Substitutions in a minibinder against a bacterial DNA repair methyltransferase

The target is a bacterial methylated-DNA--protein-cysteine methyltransferase, possibly one domain of it.

Target sequence: MHPDIDQQDILCRTISSPIGDLVLYADADHLFAIDSISGDHRIRPGRHDENRVLIEAERQLRAYFAGRLQVFDLPLLPAGTDFQLAVWQAMRGIAYGAVLTYGELAALVGGRNKARAVGQAANRNPLLIVIPCHRVIGSDGRLVGFGAGIAIKDLLLRHERGEKVWPPAP

The site spans helices and loops, mixing nonpolar target residues such as Val71, Ala98, Leu100, Leu108 and Val109 with charged Asp73, Arg92 and Glu104.

Starting binder, 65 residues: QETIWEIMQRVLKKRGIPLDKPLNTQAFAINSVPYIRKVLKGDYSDEEVEQIFDDALDEAEREMQ

Modelled complex:
């Protein structure tokens, strides 16, 4: 968690989604994390409650799954090394429905010889979907690496290509 | 030598897009992929790379107006 955050002020909220339950973590001002329940590390501090950041994040995520939102506008504060932050910020330039390879992303942030380090940074992405690590693929087009699992990555990419991969939300 | 990412950040800074604020996803709404691929495929100088991203942002701004 971000070192400048008072852990007593962190709230969390679990929402249902077409890819399973997601757990959102925020304080009054910033969203810090979006975890898949099917992923491993649900161990973050946070009291189950709501605030304006969590409510808006849920609204935007529901719109994303419905195909009505392509660009998130949320106050993000991910915690990481300078290299991780650079990788995550660069990934945000990959638009809805577009992809880059790990080699291309590495070339962008530090050189193609950094593709493994870039992959490790992408797997540590604390803000699933909103920082679009699912849009980074292998050089042969294969789906490799993704903290929430390759099946979820495939569904997100197919959704962004316009495929009807889950029922419409009410 | 500057990375492509550092050149891109310099362009954003010159346009007054804050680099020292919490990440704002809307500031990166422009699809950068075609421009990144153009830069990676070509033999562009740092100044030419800067111009490519500058032009991309100009086009995006016109489209939003």

All structures and changes in binding here come from computation, not measurement. Each candidate is made from, and compared with, the best design so far.

The first candidate changes binder Thr25, a loop residue with no stable target contact, to Ser. The change seems to do nothing for predicted binding and is dropped. Ser25 makes no lasting contact either, suggesting that the threonine's methyl group matters little.

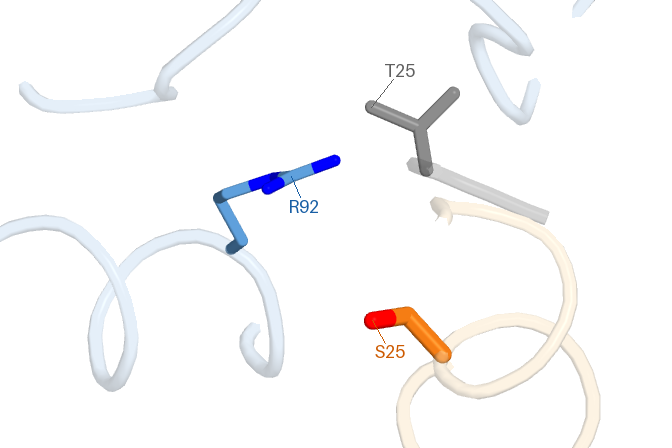
Thr25 to Ser near target Arg92, with the old binder laid onto the new pose, the old side chain gray, the new one orange and target residues blue. Throughout, dashed lines are the polar contacts of just the one model drawn; the text counts only contacts that most of the models share.

Binder Pro22, in helix 2 and without a lasting contact, becomes Phe. According to the prediction, this makes the binder better at holding the target, and it is kept. Phe22 finds no steady partner, but binder Asp20 gains a salt bridge to target Arg92, and binder Asn24 gains hydrogen bonds to target Asp73 and Arg92, while helix 3 loses some packing. Removing proline's backbone constraint may let these polar neighbors settle against the charged patch.

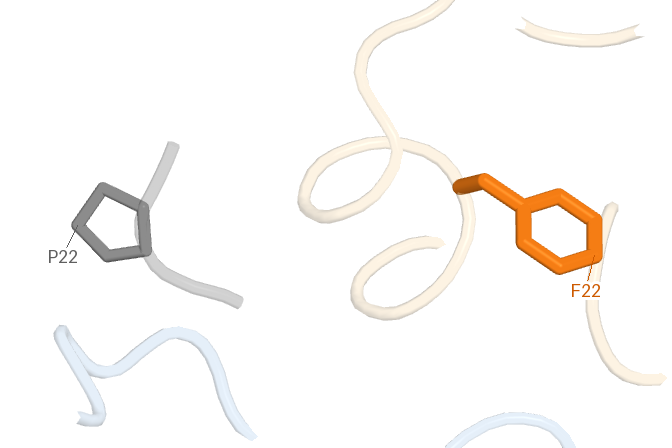
Pro22 to Phe, with the old binder laid onto the new pose and no target residue nearby.

Next come binder Ile4 to Phe, Met8 to Trp and Leu23 to Gln. Ile4 rests on target Leu108, Met8 grazes it, and Leu23 lies against target Arg92. For this variant, predicted binding deteriorates sharply, and it is dropped. No reliable placement emerges; the larger rings may crowd target Leu108, though the glutamine could also be responsible.

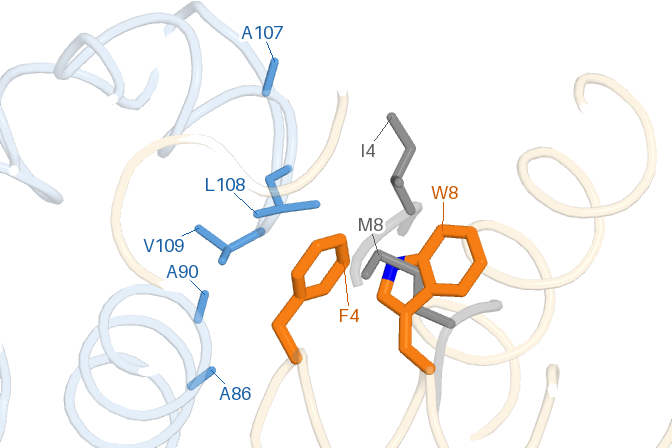
Ile4 to Phe and Met8 to Trp, overlaid on the earlier pose beside target Ala90, Leu108 and Val109.

Binder Thr3 to Ser, Gln26 to Arg and Val33 to Gln alter residues touching target Val109, Val71 and Ala98, respectively. The changes seem to help predicted binding, and all are kept. Ser3 and Arg26 retain those partners, while Gln33 touches target Ala95 and Ala98 and hydrogen-bonds to the Ala95 backbone. Binder Leu19 gains target Gln89, although binder Arg37 loses its salt bridge to target Glu104. An amide suits an exposed loop backbone, but its contribution is not isolated here.

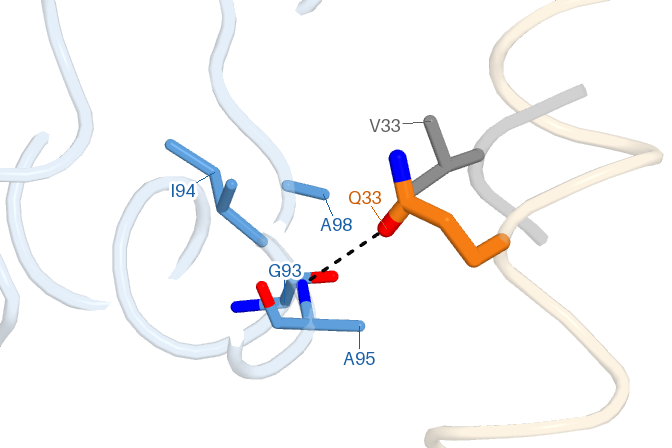
Val33 to Gln beside target Gly93, Ile94, Ala95 and Ala98.

The next candidate combines binder Met8 to Thr, Ser32 to Leu and Val49 to Ile. Only Met8 reaches the target, brushing its Leu108. According to the prediction, the binder holds about as well as before, so the set is not kept. Thr8 loses that touch and Leu32 meets target Gly93, small changes that may offset each other.

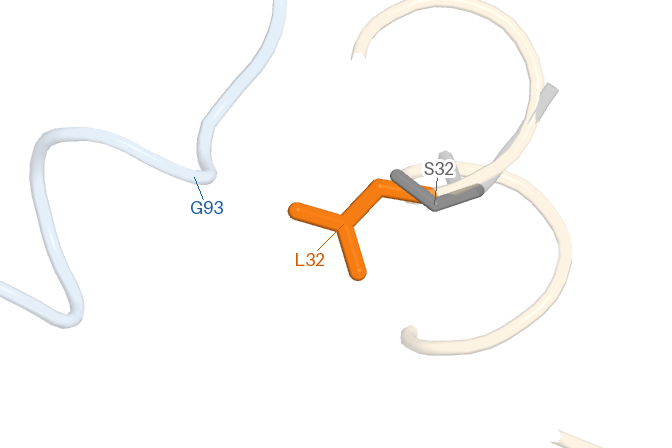
Ser32 to Leu beside target Gly93.

Binder Ile4 to Val, Arg26 to Leu and Gln33 to Ile replace residues contacting, in turn, target Leu108, Val71, and Ala95 with Ala98. For this variant, binding is expected to weaken greatly, and it is dropped. The complex is too uncertain to read. Isoleucine cannot make glutamine's side-chain hydrogen bond, but the similar valine was tolerated there earlier, so that alone is a doubtful explanation.

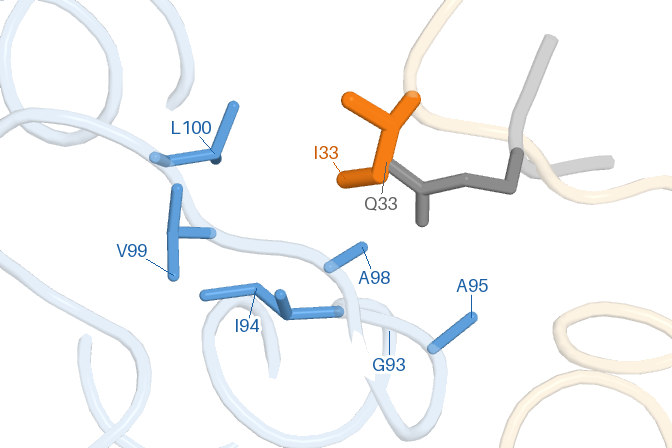
Gln33 to Ile near target Ala95, Ala98 and Leu100.

Binder Asp43, in a loop with no steady target partner, becomes Asn. The change seems to hurt predicted binding badly and is dropped. The binder has no dependable position, which the contacts do not explain.

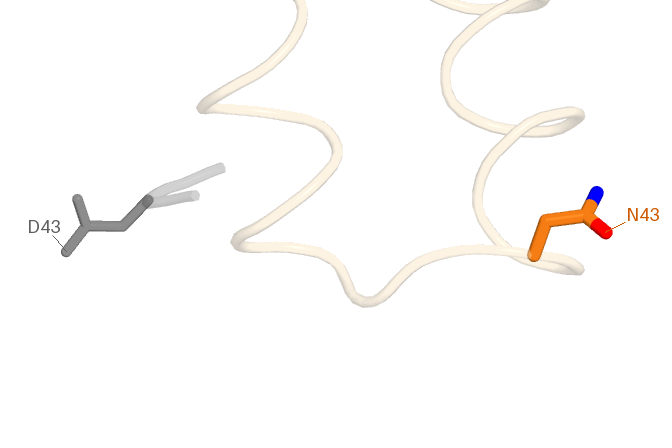
Asp43 to Asn, overlaid on the earlier pose with no target residue nearby.

Binder Ser3 to Leu, Trp5 to Ser and Arg26 to Lys come together. Ser3 touches target Val109, Arg26 touches target Val71, and Trp5 spans target Gln89, Ala90, Leu108 and Val109. According to the prediction, the binder becomes far worse at holding the target, and the set is discarded. No clear pose forms. Losing the broad indole ring is a plausible cause, though it is not tested alone.

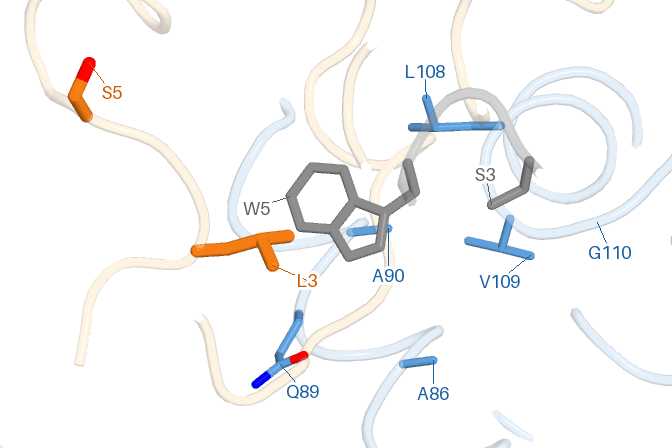
Trp5 to Ser and Ser3 to Leu, overlaid on the earlier pose beside target Gln89, Ala90, Leu108 and Val109.

Next are binder Ser3 to Val, Asp20 to Glu and Leu40 to Tyr. Ser3 meets target Val109, Asp20 pairs with target Arg92, and Leu40 nestles against target Leu100, Ala107 and Leu108. For this variant, modelled binding deteriorates greatly, and it is dropped. Its placement is unresolved. Tyrosine may be too bulky, or the longer glutamate may misalign the salt bridge.

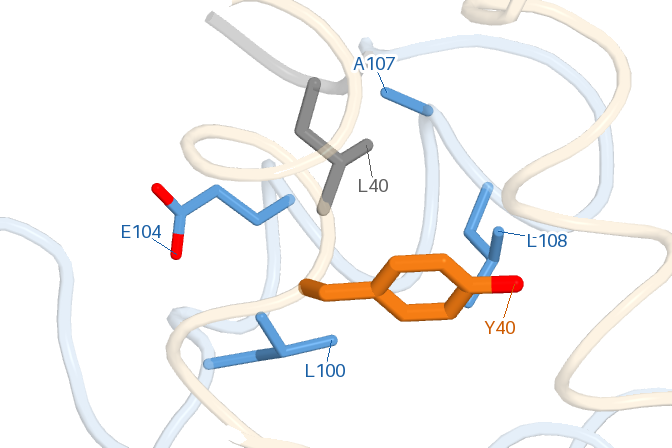
Leu40 to Tyr, overlaid on the earlier pose beside target Leu100, Glu104, Ala107 and Leu108.

Binder Glu50, in helix 4 without a stable contact, becomes Lys. The change seems to do great harm to predicted binding and is not kept. No trustworthy complex results. The contacts offer no reason, though reversing the charge might disturb the binder's own fold.

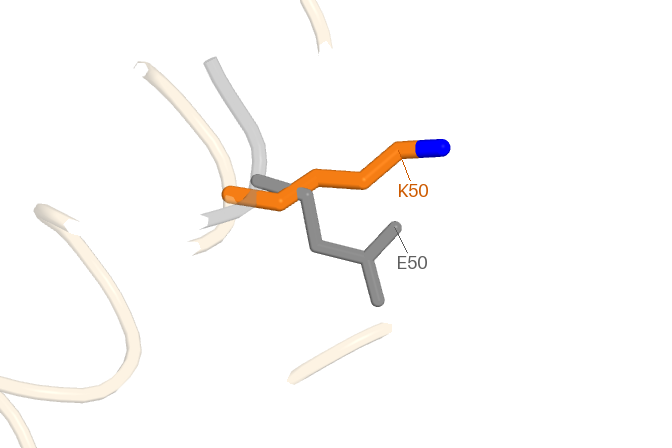
Glu50 to Lys, overlaid on the earlier pose with no target residue nearby.

Binder Ser32, which has no lasting contact, now changes to Leu alone. According to the prediction, this makes the binder much worse at holding the target, and it is dropped. Leu32 finds no steady partner. Binder Ile36 gains packing, but binder Asp20, Asn24 and Arg26 lose links to target Arg92, Asp73 and Val71, respectively. The same substitution was tolerated alongside binder Thr8 and Ile49, so its effect apparently depends on context.

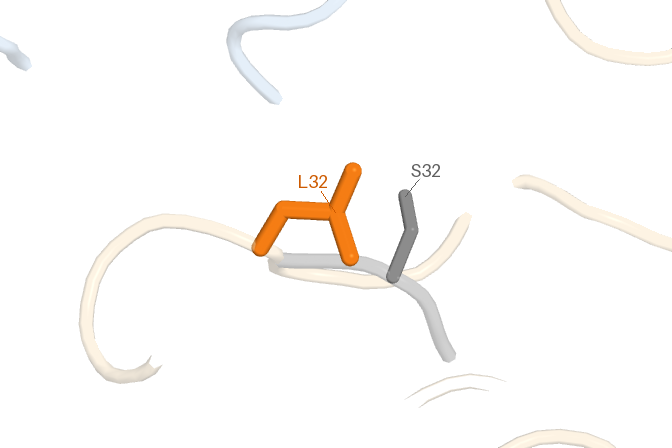
Ser32 to Leu, with no target residue close enough to draw.

Binder Leu23 to Val, Arg37 to Pro and Leu40 to Ile follow. Leu23 leans on target Arg92, Arg37 hydrogen-bonds to the target Val99 backbone, and Leu40 touches target Leu100, Ala107 and Leu108. For this variant, predicted binding falls steeply, and it is dropped. The pose is uncertain. Proline probably removes that bond and distorts helix 3, and the two beta-branched replacements may also suit helices less well than leucine.

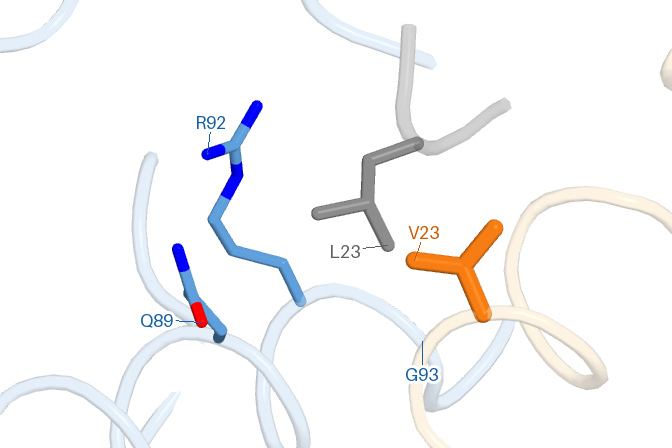
Leu23 to Val, overlaid on the earlier pose beside target Gln89, Arg92 and Gly93.

Binder Ser3 to Tyr, Leu23 to Asp and Leu40 to Glu alter the contacts with target Val109, Arg92 and the patch around Leu108. The changes seem to hurt computed binding severely and are discarded. No reliable arrangement appears. Acids may be poor replacements for leucine packing, especially near target Glu104, but the tyrosine could contribute too.

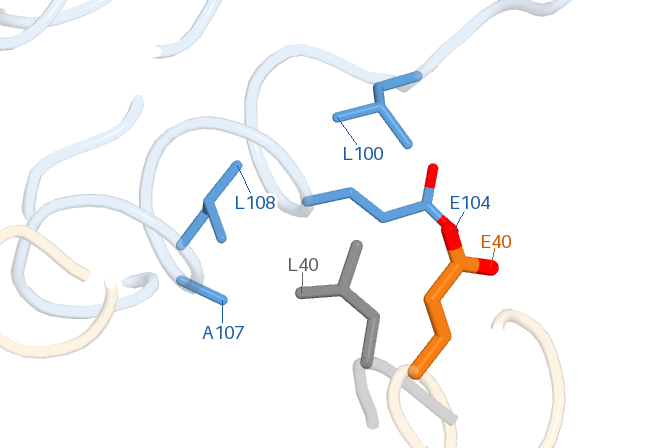
Leu40 to Glu, overlaid on the earlier pose beside target Leu100, Glu104, Ala107 and Leu108.

Binder Tyr35 to Phe, Asp46 to Pro and Val49 to Ile all change residues lacking steady target contacts. According to the prediction, they make the binder better at holding the target, and all are kept. None gains a stable partner, though binder Leu40 now touches target Glu104. Better packing of helices 3 and 4 is a possible reason, but the contacts say little and no single substitution can be credited.

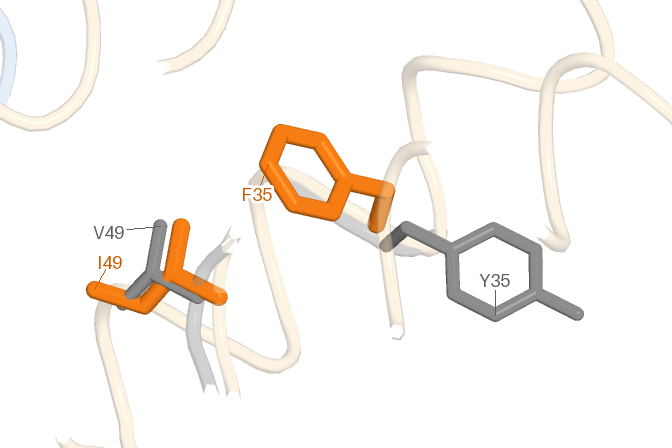
Tyr35 to Phe and Val49 to Ile, with no target residue nearby.

Binder Asp43, still without a target partner, changes to Asn in this new background. For this variant, predicted binding deteriorates sharply, and it is dropped. Again the binder cannot be placed reliably, suggesting that the aspartate supports its loop or charge balance.

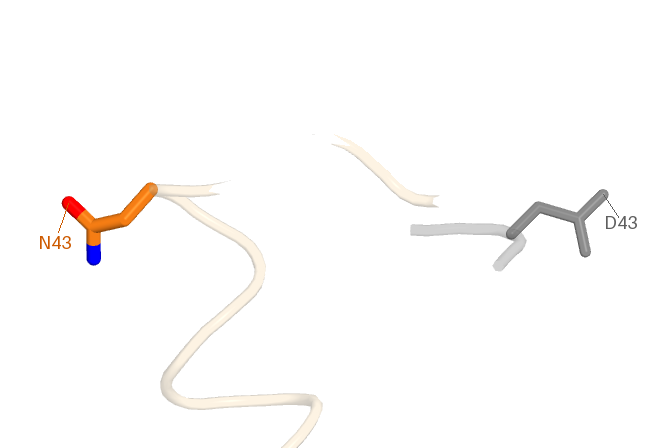
Asp43 to Asn, overlaid on the earlier pose with no target residue in range.

Binder Gln1, at the chain's tip with no lasting contact, becomes Met. The change seems to hurt predicted binding greatly and is dropped. Met1 stays unengaged, yet the pose shifts: binder Ile4 loses its backbone hydrogen bond to target Leu108, and binder Trp5 trades packing against target Ala90 and Leu108 for Ala86. That slippage may explain the loss, but its cause is unclear.

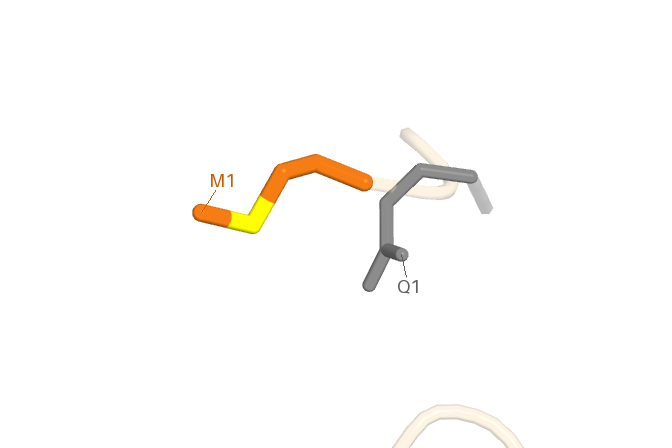
Gln1 to Met, with no target residue nearby.

Binder Arg62, in helix 4 with no steady contact, becomes Lys. According to the prediction, the binder is no better or worse at holding the target, so Arg62 stays. The contacts are unchanged, as might be expected when charge is preserved away from the interface.

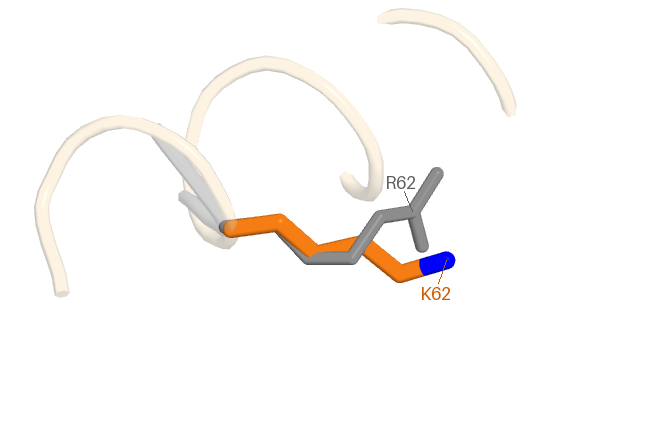
Arg62 to Lys, with no target residue nearby.

Binder Ser3 to Thr, Leu19 to Ser and Gln33 to Glu replace residues touching target Val109, Gln89, and Ala95 with Ala98. For this variant, binding is expected to deteriorate greatly, and it is dropped. Thr3 keeps its contact, Ser19 has none, and Glu33 only grazes target Ala98. The salt bridge to target Arg92 and hydrogen bond to target Asp73 also vanish. Charged glutamate cannot donate a hydrogen bond as glutamine can, which may matter alongside the lost leucine packing.

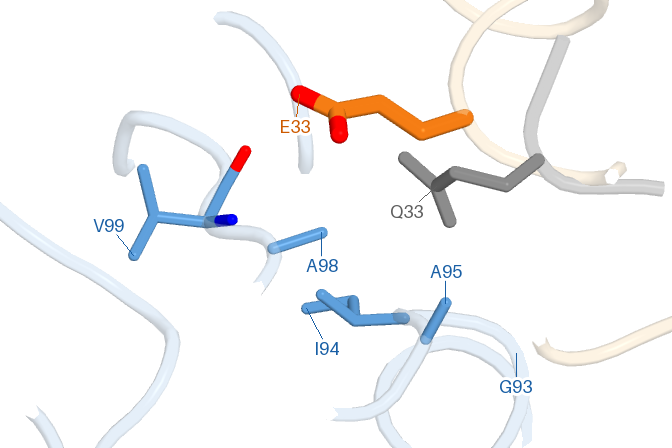
Gln33 to Glu near target Ala95, Ala98 and Val99.

The best design overall carries Thr3 to Ser, Pro22 to Phe, Gln26 to Arg, Val33 to Gln, Tyr35 to Phe, Asp46 to Pro and Val49 to Ile. It is predicted to bind far better than the start, with a confidently modelled interface.

Final binder: QESIWEIMQRVLKKRGIPLDKFLNTRAFAINSQPFIRKVLKGDYSPEEIEQIFDDALDEAEREMQ

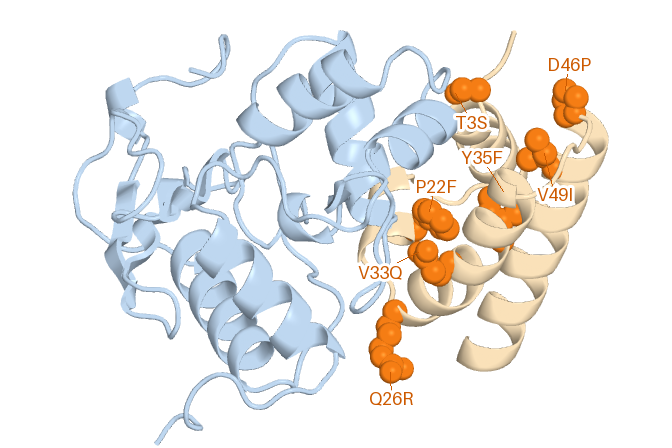
The final complex, with the target pale blue, the binder pale orange and side chains that differ from the start as orange spheres.

The predictions favor a binder whose Ile4 and Trp5 make nonpolar contacts and backbone hydrogen bonds with target Leu108, beside a small Ser or Thr at binder position 3. In helix 2, they favor Leu19 and Leu23 against target Gln89 and Arg92, with acidic Asp20 pairing with target Arg92 and the Asn24 amide bridging target Asp73 and Arg92. In helix 3, the favored design sets Arg26 on target Val71, the hydrogen-bonding Gln33 and Arg37 at the target Ala95 and Val99 backbones, and nonpolar Leu40 against target Glu104 and Ala107. Binder Arg37 also pairs with that glutamate.

They disfavor shrinking binder Trp5, making the interface leucines polar, or putting proline at binder position 37, although these lessons come from combined substitutions. Outside the direct contacts, single substitutions favor binder Phe22 over proline and argue for keeping Gln1, Ser32, Asp43 and Glu50.